User: The target is a SnoaL-like domain-containing protein from a sordariomycete fungus: MHRENGTLVDLNLPLDQAIGKMKATINQRFVIEDTPIDVECDCRFIFWCLIEDGEWKVKYSHLFYEKDKVIAADGKNLPGLFTKEELEKYPEGYRYLAVAQHKTGHPILEYLPTMMGRSFGKMYEAMAAWLRGEYVDLNWD

The starting binder is: QETEEELSEEEETKKYLKLLVRLAAKYLEKNGLFFSPRLQITFSLSKKDVEEEEEDDDEEVTISIVVKKQ

Predicted starting complex, target first:
Amino acid sequence: MHRENGTLVDLNLPLDQAIGKMKATINQRFVIEDTPIDVECDCRFIFWCLIEDGEWKVKYSHLFYEKDKVIAADGKNLPGLFTKEELEKYPEGYRYLAVAQHKTGHPILEYLPTMMGRSFGKMYEAMAAWLRGEYVDLNWD
Amino acid sequence: QETEEELSEEEETKKYLKLLVRLAAKYLEKNGLFFSPRLQITFSLSKKDVEEEEEDDDEEVTISIVVKKQ
Repeated sequence: MHRENGTLVDLNLPLDQAIGKMKATINQRFVIEDTPIDVECDCRFIFWCLIEDGEWKVKYSHLFYEKDKVIAADGKNLPGLFTKEELEKYPEGYRYLAVAQHKTGHPILEYLPTMMGRSFGKMYEAMAAWLRGEYVDLNWD
Repeated sequence: QETEEELSEEEETKKYLKLLVRLAAKYLEKNGLFFSPRLQITFSLSKKDVEEEEEDDDEEVTISIVVKKQ
């Protein structure tokens, strides 16, 4: 389940390439040691759009993790379920999600992009180039 | 005609694009791809979808999925 917190579109002057920017809060429920918890992830989507064959298309979707937190479903405390030692194994931006996935037996896929990562800086340079109609290698990171 | 005369081609295009990306996000969530950090897709709307936004209109969607390892 997610909640959209705003969508902006940057459109170039020729009206043939665009960038969709969407902020979203994604909430996921886990049960850890019989304790229901919610992990909330603040994320940004970047949708890379262009006209092909007379139609607007989204050609790429990138997701960056900004920050996350965990909330016990009863609103109280989380006695030892998320230790500092466990959280520090993962980057800021998604560390609560990663620990929750680990504890529930879900494999943690590859390192996820964050707002503090190198790919975030490349993203802004790439967006400007895209809007100028320049070639952009969107397979970075 | 009276209220829509204010919209430039740019503003109408942005309105369309906002719809496009919102439906793309909805499609990713419906198909379990919402948490995928990097997808190469081809997502577009049919002309029918643009005219009937208020109905279920998530058909005629084309997606190809590329999962990149880091």

Where do they meet?

Advisor: The binder's first helix lies across target V9, L11, L15, M22, F47 and W56. Binder residues 37 to 43 pair backbone to backbone with the target strand from V58 to L63. All structures and outcomes here are computed, with no experimental confirmation.

User: Each round is compared with the running best, initially this binder. Weaker or stronger: the binder with E9Q/E29D/R38G?

Advisor: Neither, by prediction, so the start stays. Helix residues Q9 and D29 keep their contacts with target L15 and H2, respectively. G38 gives up arginine's packing on target H62 and W140, at no apparent net cost.

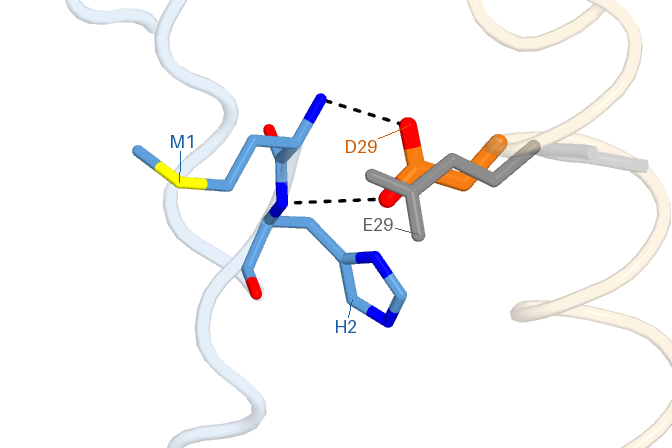
E29D near target M1 and H2, with the old side chain gray, the new one orange and target residues blue. In every panel, a dashed line is a polar contact in that particular model; the text goes by what most predictions agree on, which may be fewer bonds.

User: Can you tell me whether S36K/T42D improves or worsens predicted binding?

Advisor: Improves it, and both swaps enter the running best. In the binder's loop, T42's hydrogen bond to target K59 becomes a salt bridge from D42, despite the like charge of target E52 nearby. Residue 36 still only grazes target L63. Charge pairing is the likely reason, though neither swap is isolated.

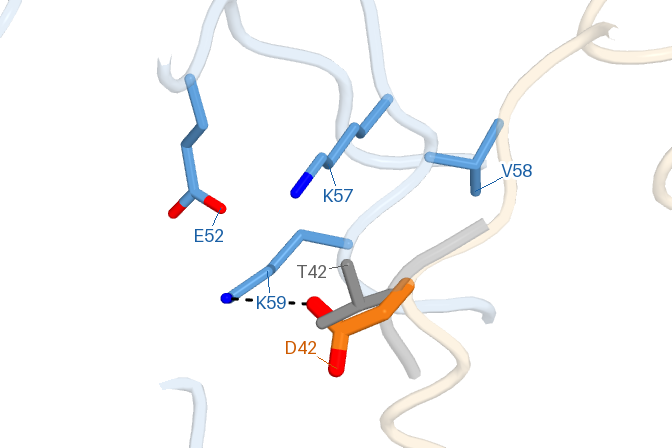
T42D with target E52, K57, V58 and K59.

User: Does L17Y/Q40D/E60D hurt predicted binding?

Advisor: Yes, badly, so it is dropped. Binder L17 normally rests on target V9 and W56, Q40 rests on target Y60, and E60 hardly engages. Tyrosine may crowd the helix face, but the variant has no reliable placement from which to judge.

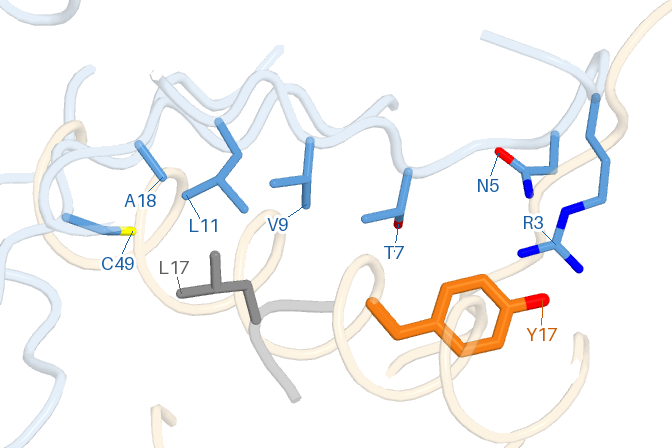
L17Y laid onto the earlier design's pose, near target V9, L11, A18 and C49.

User: Weaker or stronger: the binder with P37L/Q40E?

Advisor: Weaker, in the prediction. Binder L37 keeps proline's contact with target L112 and P113 but loses the backbone hydrogen bond to target L63. E40 still lies on target Y60. A larger side chain may fit poorly just before the binder's strand.

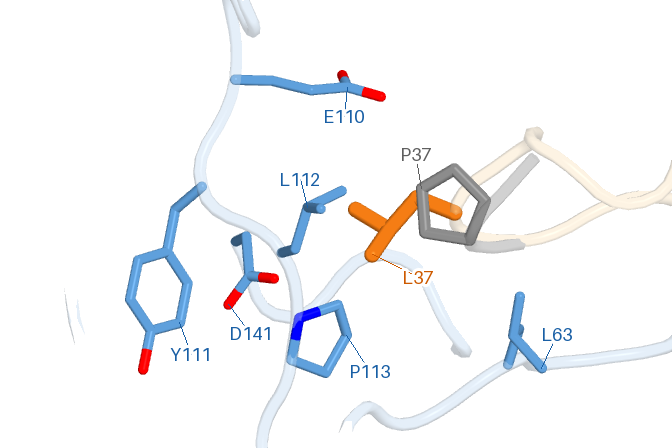
P37L with target L63, L112 and P113.

User: Does E10D/K18E/A24D improve or worsen predicted binding?

Advisor: Worsens it greatly. These helix swaps shift the whole pose. D10 loosens from target L15, and E18 settles on target T7. D24 gains a hydrogen bond to target S61 but puts a charge against target F47 and V58, where alanine sat. Burying that charge is probably costly.

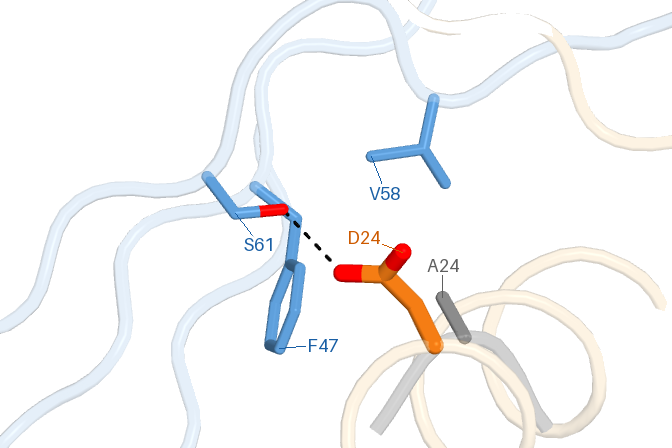
A24D with target F47, V58 and S61.

User: Does A25M/P37G hurt?

Advisor: No, predicted binding is essentially unchanged. Binder M25 reaches beyond target M22 to F45 and F47. G37 keeps the backbone bond to target L63 but leaves L112 and P113. A gain and a loss could be cancelling.

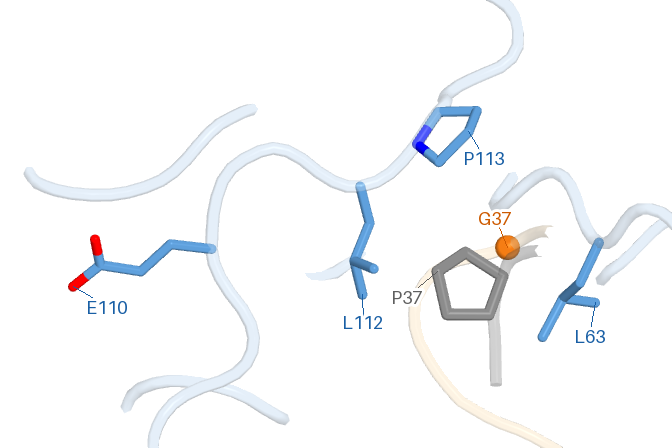
P37G with target L63, L112 and P113.

User: Weaker or stronger with K14V/V67Q?

Advisor: Neither, as modelled. Binder V14 touches target L11, as lysine did. In the binder's tail, Q67 loses valine's packing on target Q28 and F30 and its backbone bond to R29, so those contacts seem dispensable here.

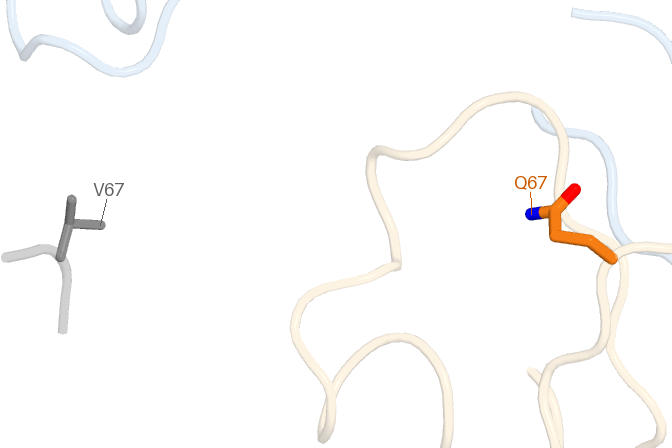
V67Q, with the old binder laid onto the new pose and no target residue close enough to draw.

User: Can you tell me whether L28F/D42E/F43V improves or worsens things?

Advisor: It worsens predicted binding sharply. On the binder's helix, F28 keeps target F45 but trades F47 for S61. E42 retains the salt bridge to target K59, and V43 the backbone bond to V58. The rigid ring at 28 may fit badly, but the contacts don't explain so large a fall.

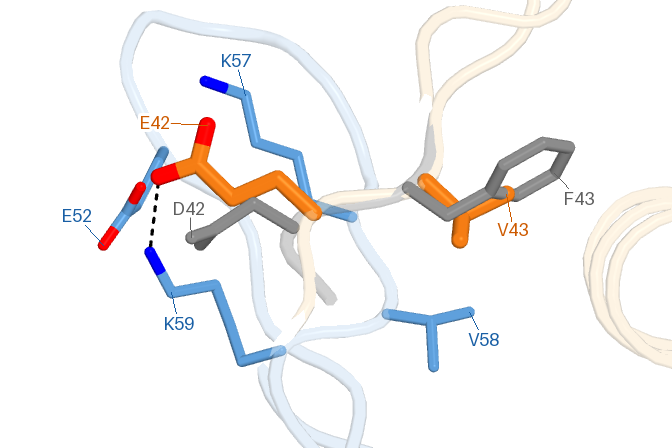
D42E/F43V with target E52, K57, V58 and K59.

User: Does E9P/E10D/R38Y hurt?

Advisor: No, the prediction hardly moves. P9 and D10, early in the binder's helix, both loosen from target L15. Y38 keeps target H62 and exchanges W140 for Y60 and L138.

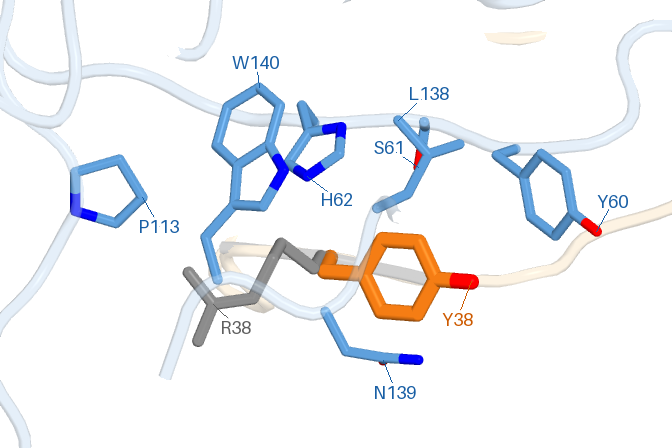
R38Y with target Y60, H62, L138 and W140.

User: Weaker or stronger with V21L/S44W?

Advisor: Neither is predicted. Binder L21 keeps target F47 and trades M22 for G20, while binder A24 and L28 slip off F47. W44 replaces a hydrogen bond to target E55 with packing on E55 and K57. The added bulk seems only to rearrange contacts.

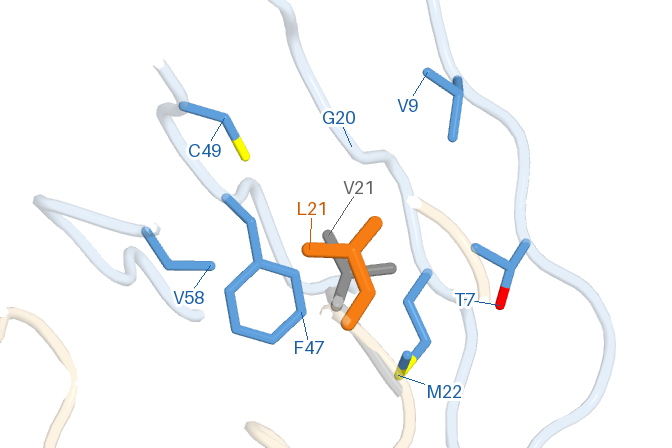
V21L with target G20, M22 and F47.

User: Does E10L/P37F improve or worsen predicted binding?

Advisor: Worsens it. Binder L10 moves from target L15 to L11. F37 touches target P113 but loses L112. Its backbone bond to target L63 survives, so bulk at 37 better explains both this and the P37L round, though other swaps accompany each.

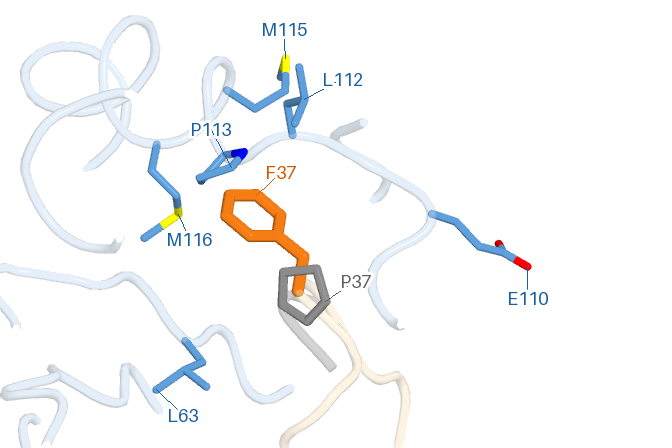
P37F with target L63, L112 and P113.

User: Does L28M/F35H/R38Y hurt?

Advisor: No, computed binding is about level. Flexible M28 keeps both target F45 and F47. Binder loop residue 35, barely engaged as phenylalanine, hydrogen bonds to target Q28 and Y65 as histidine. Y38 again lies on target Y60 and H62. The extra bonds may only repay the water they displace.

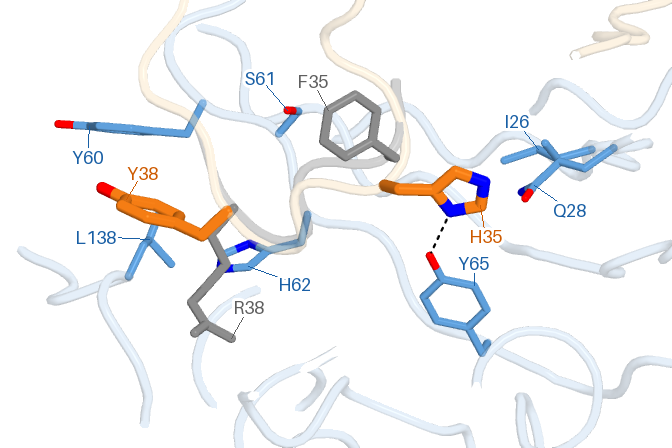
F35H/R38Y with target Q28, Y60, H62 and Y65.

User: Weaker or stronger with E9Y/E10Y?

Advisor: Neither, by prediction. Both tyrosines touch target L15, as the glutamates did, and Y10 adds packing and a hydrogen bond to target L11. This end of the helix appears permissive.

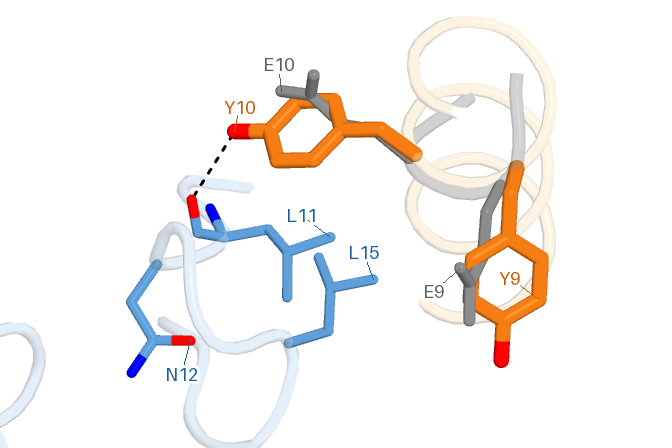
E9Y/E10Y with target L11, N12 and L15.

User: Does K36R/Q40E/Q70R improve or worsen predicted binding?

Advisor: Neither; it looks neutral. R36 still only brushes target L63, and the binder's terminal R70 adds a hydrogen bond to target H106. E40 stays on target Y60, and its tolerance here points further toward P37L in that earlier loss.

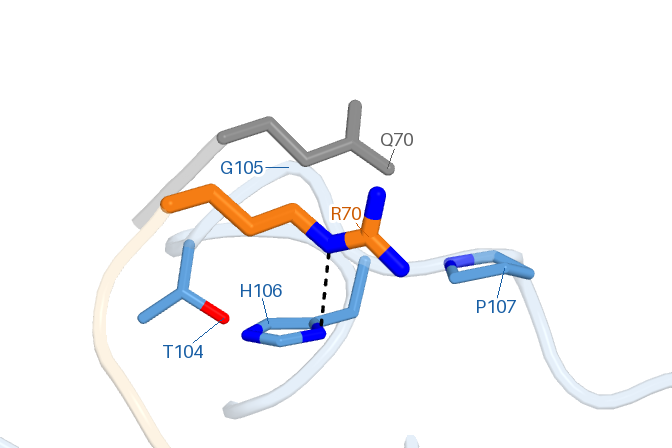
Q70R with target G105 and H106.

User: Does E9N/K14Q/F34Y hurt?

Advisor: No, expected binding is much the same. Binder N9 loosens from target L15, and Q14 leaves target L11 to hydrogen bond with V9's backbone. In the binder's loop, Y34 rests on target I26 just as phenylalanine did.

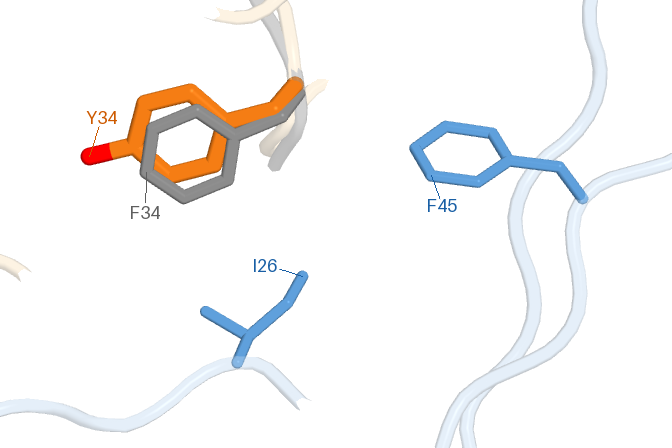
F34Y with target I26 and F45.

User: Weaker or stronger with K14E/A24S/I65M?

Advisor: Neither, as computed. Binder E14 largely leaves target L11. M65, on the binder's second strand, keeps the backbone bonds to target N27 and R29. S24 keeps target F47 but loses V58; being small and uncharged, it seems easier to accommodate than aspartate.

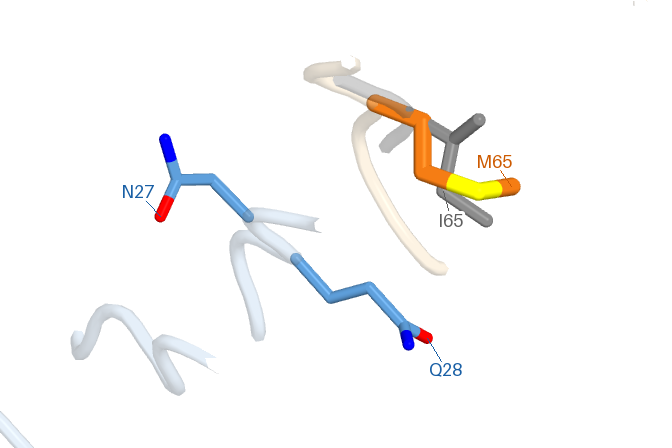
I65M with target N27 and Q28.

User: Does Y16W/L39D/E60Y improve or worsen predicted binding?

Advisor: Worsens it. Binder W16 still lies on target W56, D39 keeps the backbone bond to target S61, and Y60 makes no lasting contact. These contacts reveal no cause, though aspartate is a poor strand former and may unsettle the pairing.

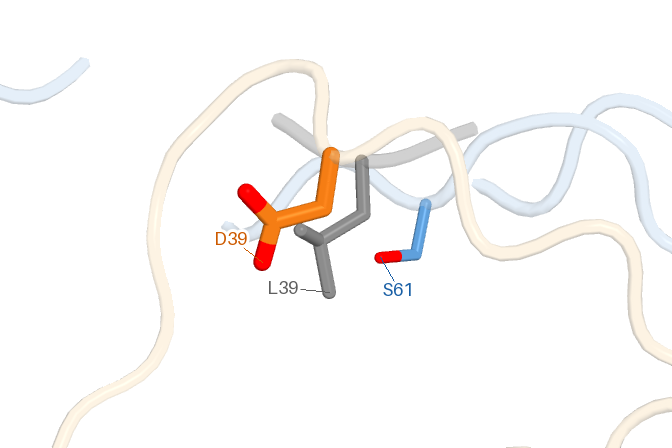
L39D with target S61.

User: Does F34I/R38F/S46T hurt?

Advisor: No, it is predicted to help, and all three swaps join the running best. Binder F38 keeps arginine's contacts with target H62 and W140 and adds F64, P113 and D141. I34 moves from target I26 to F45, while T46 stays off the target. A nonpolar ring plausibly suits this aromatic patch, where tyrosine leaned toward target Y60, but I34 may share the credit.

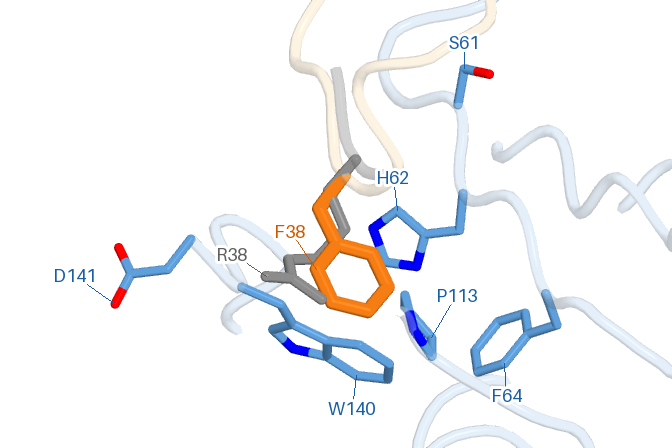
R38F with target H62, F64, P113, W140 and D141.

User: Weaker or stronger with A25M/F35N?

Advisor: Neither, by prediction, so the running best stands. Binder M25 again adds target F45 and F47 to M22. N35 loosens from target Q28, and binder F38 loses target W140, possibly offsetting the added packing.

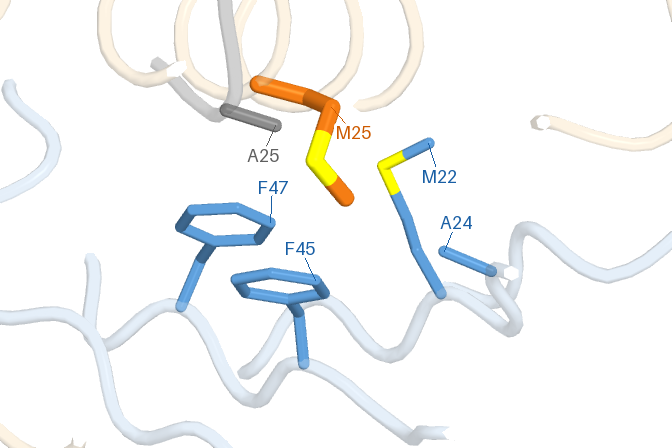
A25M with target M22, F45 and F47.

User: Which design comes out best?

Advisor: The one with F34I/S36K/R38F/T42D/S46T, predicted to bind far better than the start: QETEEELSEEEETKKYLKLLVRLAAKYLEKNGLIFKPFLQIDFSLTKKDVEEEEEDDDEEVTISIVVKKQ

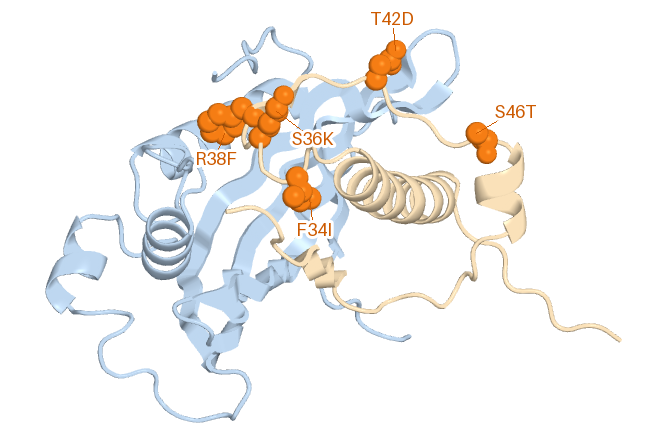
The final complex, with the target pale blue, the binder pale orange and changed side chains as orange spheres.

User: What does this target want from a binder?

Advisor: The predictions favor a nonpolar helix face, with binder L17, L20, V21, A24 and L28 covering target V9, W56, V58, M22, F47 and F45. Backbone pairing runs through binder 37 to 43 and 61 to 67. They also favor proline or glycine at 37, phenylalanine at 38 against target H62 and F64, aspartate at 42 by target K57 and K59, and possibly isoleucine at 34 on target F45. Binder positions 9, 10, 14 and 35 tolerate variety.

The likely things to avoid are charge at binder 24 or 39, bulk at 37, and aromatic rings at 17 or 28. Each is an inference, since every round combines several swaps.